Binder mutants against a Micrococcales N-acetyltransferase

The target is an N-acetyltransferase from Micrococcales.

Target sequence: MSHHNSQQAQGSEAKVAHQGLRLDHDEDRGRYGLWHGATYIGFLGYSVEGEVATLQHTIINEEYGRHGYARALVTLVLEDMRARNLKIIPECSYVQDYLRRYPEYNDLLV

Starting binder: EKKRSKSQEEAEENFIILQIKRRLKREFFKLRAQGMSEEEIYFIFRPKFRKTYAYWMAVDEVPDELVDENMPELWEMIEEEKARLAQ

Co-folded model of the target and the binder:
Amino acid sequence: MSHHNSQQAQGSEAKVAHQGLRLDHDEDRGRYGLWHGATYIGFLGYSVEGEVATLQHTIINEEYGRHGYARALVTLVLEDMRARNLKIIPECSYVQDYLRRYPEYNDLLV
Amino acid sequence: EKKRSKSQEEAEENFIILQIKRRLKREFFKLRAQGMSEEEIYFIFRPKFRKTYAYWMAVDEVPDELVDENMPELWEMIEEEKARLAQ
Repeated sequence: MSHHNSQQAQGSEAKVAHQGLRLDHDEDRGRYGLWHGATYIGFLGYSVEGEVATLQHTIINEEYGRHGYARALVTLVLEDMRARNLKIIPECSYVQDYLRRYPEYNDLLV
Repeated sequence: EKKRSKSQEEAEENFIILQIKRRLKREFFKLRAQGMSEEEIYFIFRPKFRKTYAYWMAVDEVPDELVDENMPELWEMIEEEKARLAQ
């Protein structure tokens, strides 16, 4: 299934288009895992110092590459970081590219 | 914050290990194409596996046993790929 009929901007794909995604947060290890149903899709690793999270790597199962999962994962993580009042340093190249596409998260940058 | 099950933790570790092996398998064929011997590649891959595992798993130390048991498995994956490419 492609886009749902939301009021999201027509010039960009929905940031999270999949149904049944679950974000699992292992705070002790600094890792967000993405599950789709019973399938572990991938993870984003980070470290925290004070109120700043350094986003280090985004790893997606290569069998599911180019299915929008990395975009969904980063979107969900950034929304969680905002809800937790954390600022970010994007070391991960995927997150850097993501922020070029979605500058609405630039308020999270240190 | 939800408590993570032991089976979930194993699935995540197995995923990470598999992605490291897949990455190294692809690198093997690139390095061979550049003329590097399998022996040279093995000695490069062992510390690279350890370092990547430590970084992705967020651990300070990686037991030698974990590295040692995963290197033969990586080489099995490489040999399977060689056989597939020869068909």

All structures and binding outcomes here are computed predictions, and none has been measured.

Q: What does R4K+A11S+E12D+F15L do to the starting binder?

A: It comes out far behind in the prediction, so the start remains the reference, the best design so far and the base for each mutant. In the reference, binder F15 on the first helix nestles against target Y40, I41, G42, F43, I59, I60 and N61, while binder R4 and E12 form salt bridges with target D24 and R31, respectively. The mutant cannot be placed reliably. Leucine may cover too little of the ring's patch, though the other edits could contribute.

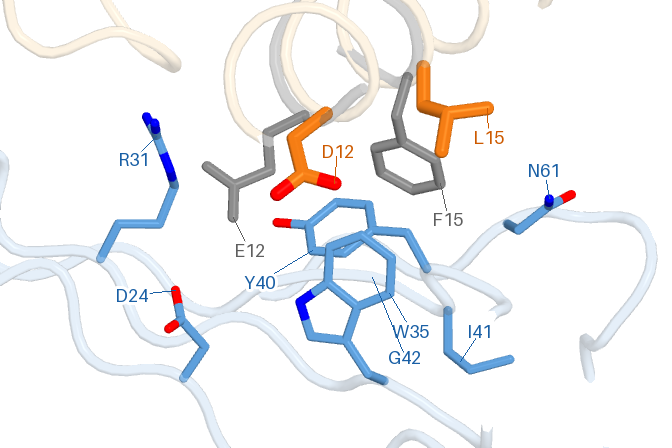
Binder F15L and E12D overlaid on the reference pose near target R31, Y40 and I41, with old side chains gray, new ones orange and target residues blue. Each close-up shows one of several predicted models, with close polar atoms joined by dashes; only those that persist from model to model count as bonds in the text.

Q: How does R4M+A11M+F15S+R26K fare?

A: It is a predicted loss, with no dependable binding geometry. Serine lacks the broad nonpolar face of binder F15, and methionine at binder position 4 cannot form a salt bridge with target D24. Either seems a likelier cause than R26K, which keeps a positive charge where the binder meets target E62.

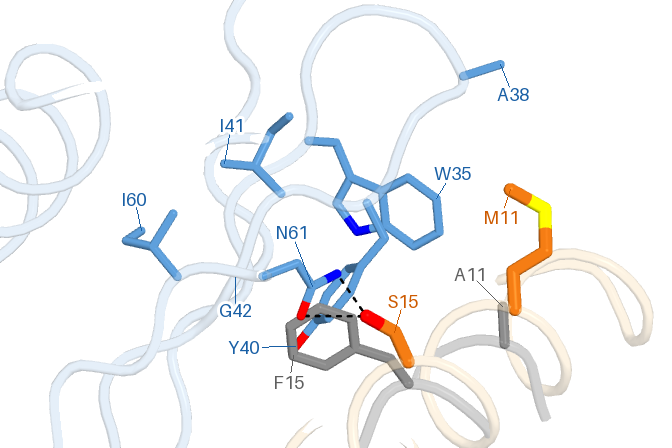
Binder F15S and A11M with target W35, Y40, I41 and I60.

Q: What happens with Q8W+F15H+I16W+Q19T?

A: The predicted loss is large. In the reference, binder Q8, I16 and Q19 rest against target W35, F43 and I59, respectively, whereas the mutant's placement is uncertain. Histidine keeps a ring at binder position 15, but a smaller, more polar one, and the tryptophans may crowd their sites.

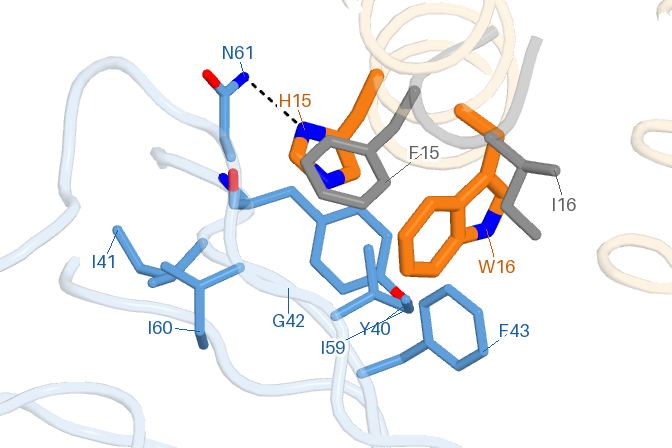
Binder F15H and I16W with target Y40, F43 and I59.

Q: Where does E1S+A11I+R22L stand?

A: It comes out ahead in the prediction and becomes the reference, carrying all three edits forward. Binder A11 only grazes target W35, whereas the larger I11 lies against both W35 and Y40 of the target. Binder L22 still touches target E62 but gives up arginine's hydrogen bond to target N61 and salt bridges to target E62 and E63. Binder position 1 has no lasting contact either way. The added nonpolar packing plausibly outweighs the lost polar bonds, although no edit is tested alone.

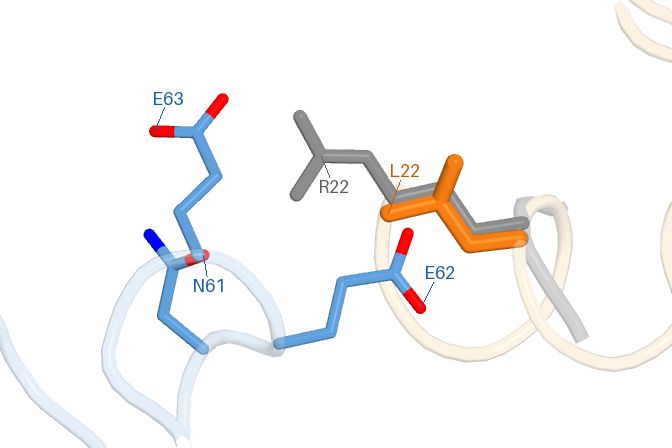
Binder R22L with target N61, E62 and E63.

Q: What is the effect of E12M+F15L+W56F?

A: This mutant falls far behind in the prediction. In the reference, binder W56 on the second helix presses against target F43, H57 and I59 and makes a backbone hydrogen bond with target R31. Shrinking it together with binder F15 probably removes much of the buried surface. With no trustworthy model of the complex, the effect of removing binder E12's charge near target D24 cannot be judged.

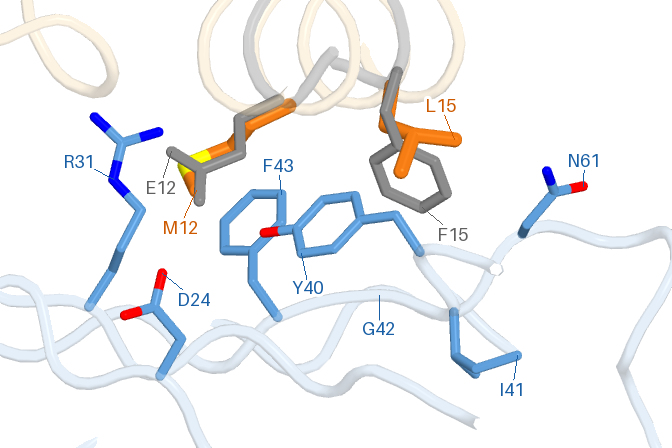
Binder F15L and E12M with target D24, R31, Y40 and F43.

Q: How does E12H+F15N+R23K+R26M compare with the reference?

A: It shows a large predicted loss and finds no clear position on the target. Asparagine is small and polar for the patch that binder F15 covers, and methionine cannot replace the salt bridge from binder R26 to target E62. Binder R23 only brushes target I59, so its conservative edit probably matters less.

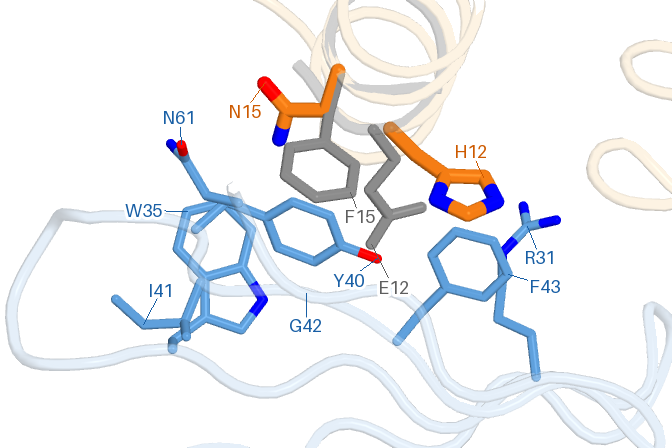
Binder F15N and E12H overlaid on the reference pose near target R31, W35 and Y40.

Q: What about R26Y+M57Y+A58W?

A: The prediction puts it far behind. Tyrosine removes the charge that pairs binder R26 with target E62, while binder M57 and A58, both lightly touching target R29, become bulky aromatics. Tryptophan may not fit in alanine's loop, but the mutant's geometry is too uncertain to show a clash.

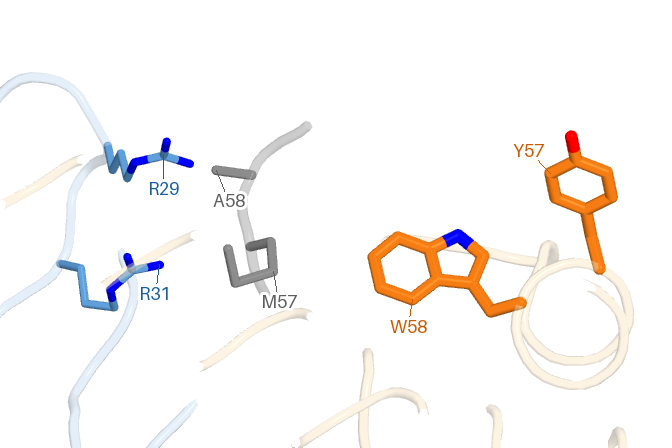
Binder M57Y and A58W overlaid on the reference pose near target R29 and R31.

Q: What comes of R4K+R23F+Y55N?

A: It comes out about level in the prediction, and the reference stays. Binder K4 keeps arginine's salt bridges to target D24 and D26, though it nears the like charge of target R31. Binder F23 loses a faint touch on target I59, and binder N55 loses tyrosine's packing against target Q56 and H57. This suggests that lysine can serve the acidic patch and that the lost contacts contribute little.

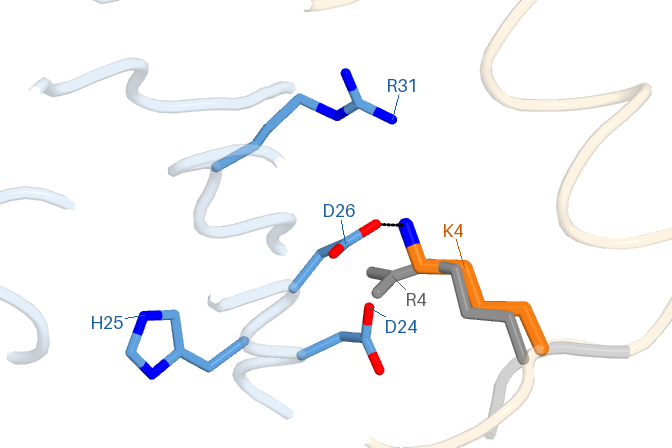
Binder R4K with target D24, H25, D26 and R31.

Q: How does R4Q+Q19F+W56E turn out?

A: The result is a large predicted loss, without a credible docked arrangement. Glutamate puts a charge where binder W56 covers target F43, H57 and I59, and burying a charge is usually costly. Neutral glutamine also cannot keep binder R4's salt bridges, and binder F19 may be too bulky beside target I59.

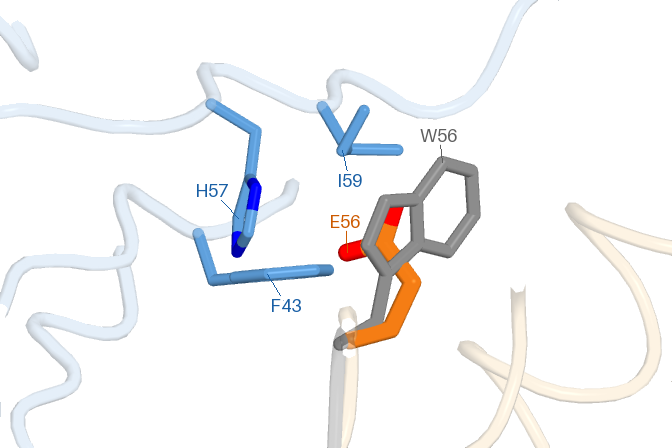
Binder W56E overlaid on the reference pose near target F43, H57 and I59.

Q: And R4E+R23E+R26P?

A: It lands far behind in the prediction. None of the new residues keeps a stable contact, so the binder's salt bridges from these positions to target D24, D26 and E62 are gone. The target's acidic groups probably repel glutamate at binder position 4, and proline may distort the binder's first helix.

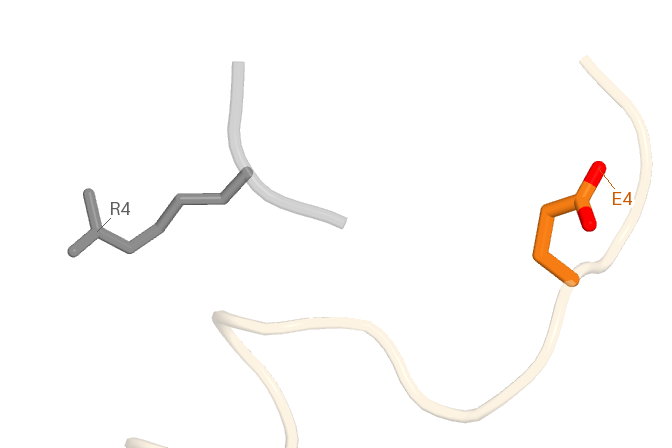
Binder R4E, with the old binder overlaid on the new pose and no target residue near enough to draw.

Q: What does R4H+E12L+F15N+Q19M do?

A: It brings a large predicted loss, and its placement is unresolved. Histidine is mostly uncharged, making it a doubtful substitute for binder R4 beside target D24 and D26. Leucine and methionine could suit target Y40 and I59, but any benefit seems swamped by losing that charge and the ring of binder F15.

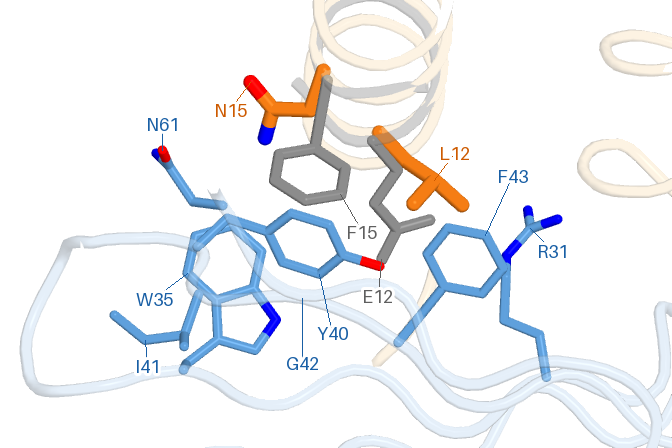
Binder F15N and E12L overlaid on the reference pose near target W35, Y40 and F43.

Q: Where does F15L+I16E+V59D place?

A: It trails far behind in the prediction, with no reliable contacts to inspect. In the reference, binder F15 and I16 both meet target F43, so shrinking one and charging the other probably spoils a shared nonpolar patch. Aspartate might attract target R29, which binder V59 skims, but there is no evidence of such a pairing.

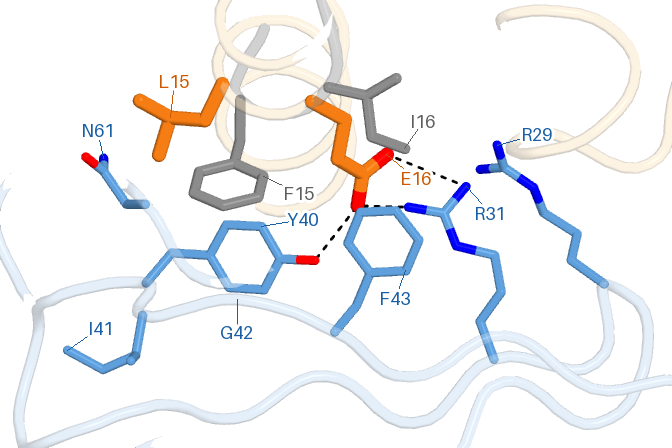
Binder F15L and I16E with target R29, R31, Y40 and F43.

Q: What follows from R4E+F15I+R23S?

A: A large predicted loss follows, and the mutant has no well-defined binding mode. Binder E4 would face the like charges of target D24 and D26. Isoleucine keeps binder position 15 hydrophobic, but its branched shape probably cannot reproduce the reach of a flat ring. These possible costs cannot be separated here.

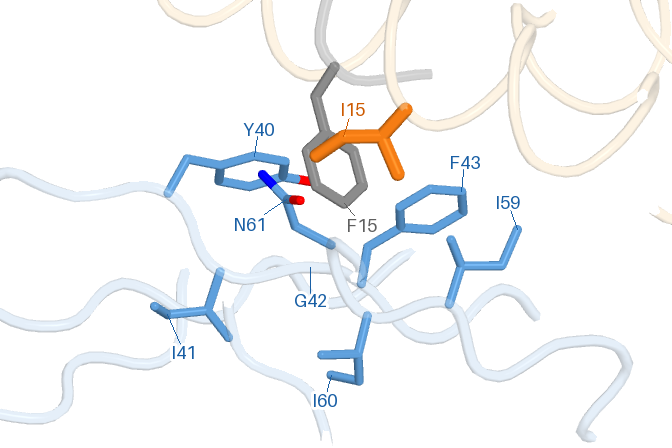
Binder F15I with target Y40, F43, I59 and I60.

Q: How does R4K+E12I+Q19S+M57Y fare?

A: It yields a predicted gain, and all four edits pass into the reference. Binder I12 removes a negative charge near target D24 and fits against target W35 as well as Y40. Binder Y57 leans on target R29 and makes a backbone hydrogen bond with it, where methionine hardly touches. The unedited binder E9 also gains salt bridges to target R29 and R31.

In exchange, binder K4 pairs only with target D24, binder S19 scarcely reaches target I59, and binder I11 loses contact with target Y40. Replacing a repelled acid with a hydrophobic side chain beside aromatic rings is a plausible source of the gain, but the credit belongs to the set.

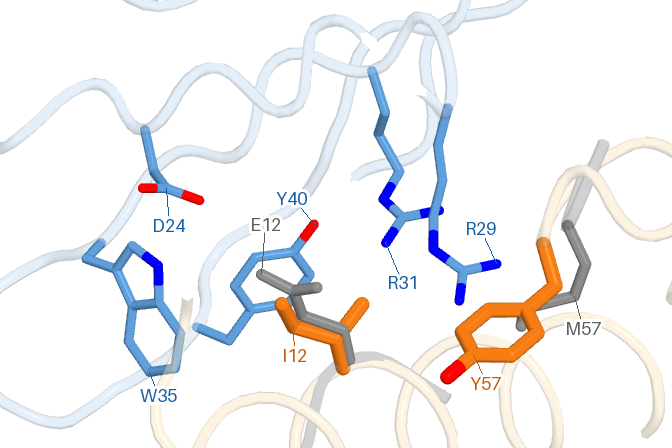
Binder E12I and M57Y with target D24, R29, W35 and Y40.

Q: What happens with I11N+I16R+R23M+A58G?

A: The mutant comes out far behind in the prediction and cannot be docked with confidence. In the reference, binder I11 and I16 cover target W35 and F43, respectively, and polar or charged replacements probably suit those rings less well. Glycine also removes the methyl group that binder A58 sets against target R29 and may loosen the loop.

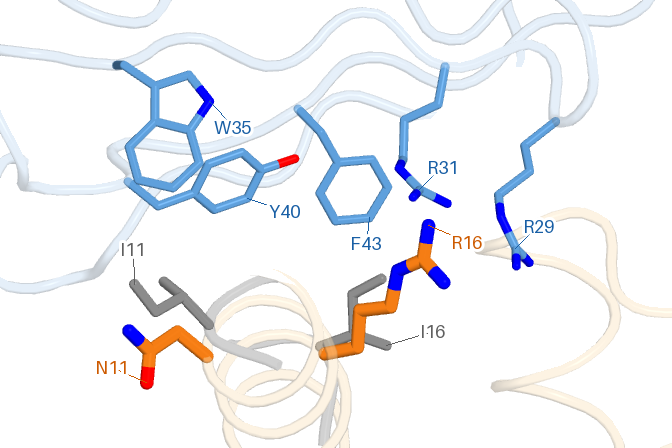
Binder I11N and I16R overlaid on the reference pose near target W35, Y40 and F43.

Q: What is the effect of K4R+F43N+Y55E+Y57M?

A: It moves ahead in the prediction and becomes the reference. Restored binder R4 lies against target D24 and D26 and forms salt bridges with both, despite the like charge of target R29 nearby. Binder position 43 has no lasting target contact before or after.

Elsewhere, contacts thin out. Binder E55 just grazes target H57, where tyrosine meets both Q56 and H57 of the target. Binder M57 gives up tyrosine's packing and hydrogen bond with target R29, and binder E9 loses its bridge to target R31. Arginine's fuller hold on the acidic pair may help, but the contacts do not fully explain the gain.

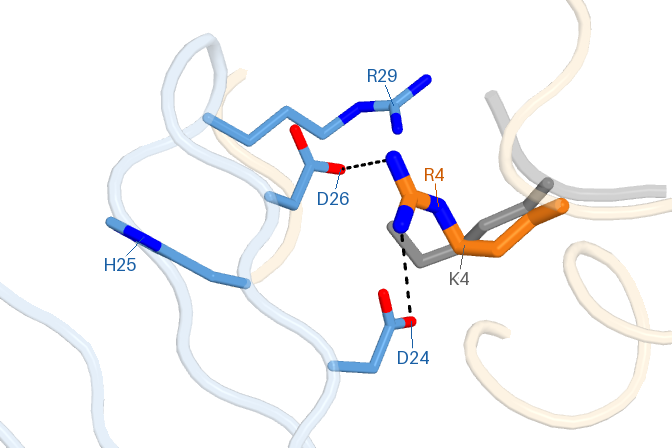
Binder K4R with target D24, H25, D26 and R29.

Q: Which design is best overall?

A: This last reference, which comes out far ahead of the start in the prediction and has a confidently modelled interface. It differs from the start by E1S+A11I+E12I+Q19S+R22L+F43N+Y55E, since binder positions 4 and 57 are back to their starting residues.

Final binder: SKKRSKSQEEIIENFIILSIKLRLKREFFKLRAQGMSEEEIYNIFRPKFRKTYAEWMAVDEVPDELVDENMPELWEMIEEEKARLAQ

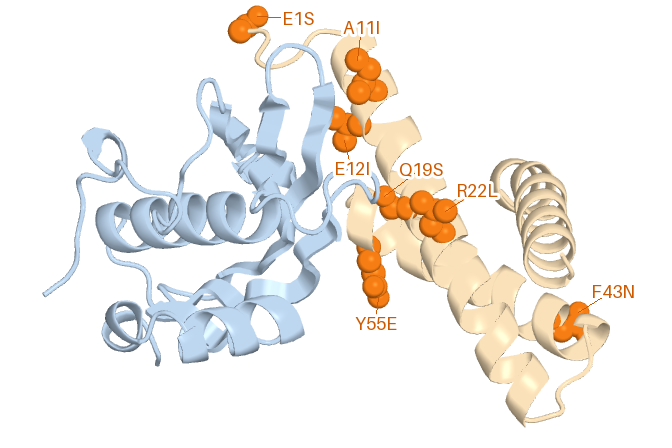
The whole final complex, with the target pale blue, the binder pale orange and side chains that differ from the start as orange spheres.

Q: What does this target want from a binder?

A: The predictions favor a hydrophobic center flanked by complementary charges. At the center, binder F15 spans target Y40 to F43 and I59 to N61, binder W56 covers target F43, H57 and I59, and binder I16 adds to the packing around target F43. Every mutant that alters one of these binder residues falls behind, though always with other edits present. Isoleucines at binder positions 11 and 12 extend the nonpolar surface over target W35 and Y40, and each arrives as part of a predicted gain.

Around this center, the predictions favor a positive side chain at binder position 4 facing target D24 and D26, with arginine in the best design and lysine tolerated. They also favor keeping binder R26 opposite target E62, and binder E9 and the small A58 beside target R29. Binder positions 19, 22, 55 and 57 appear more forgiving.

The changes to avoid, as far as these combined edits show, are smaller or more polar replacements for binder F15 and W56, a charge at binder position 16, a polar residue at 11, loss of positive charge at 4 or 26, tryptophan or glycine at 58, and proline within the first helix.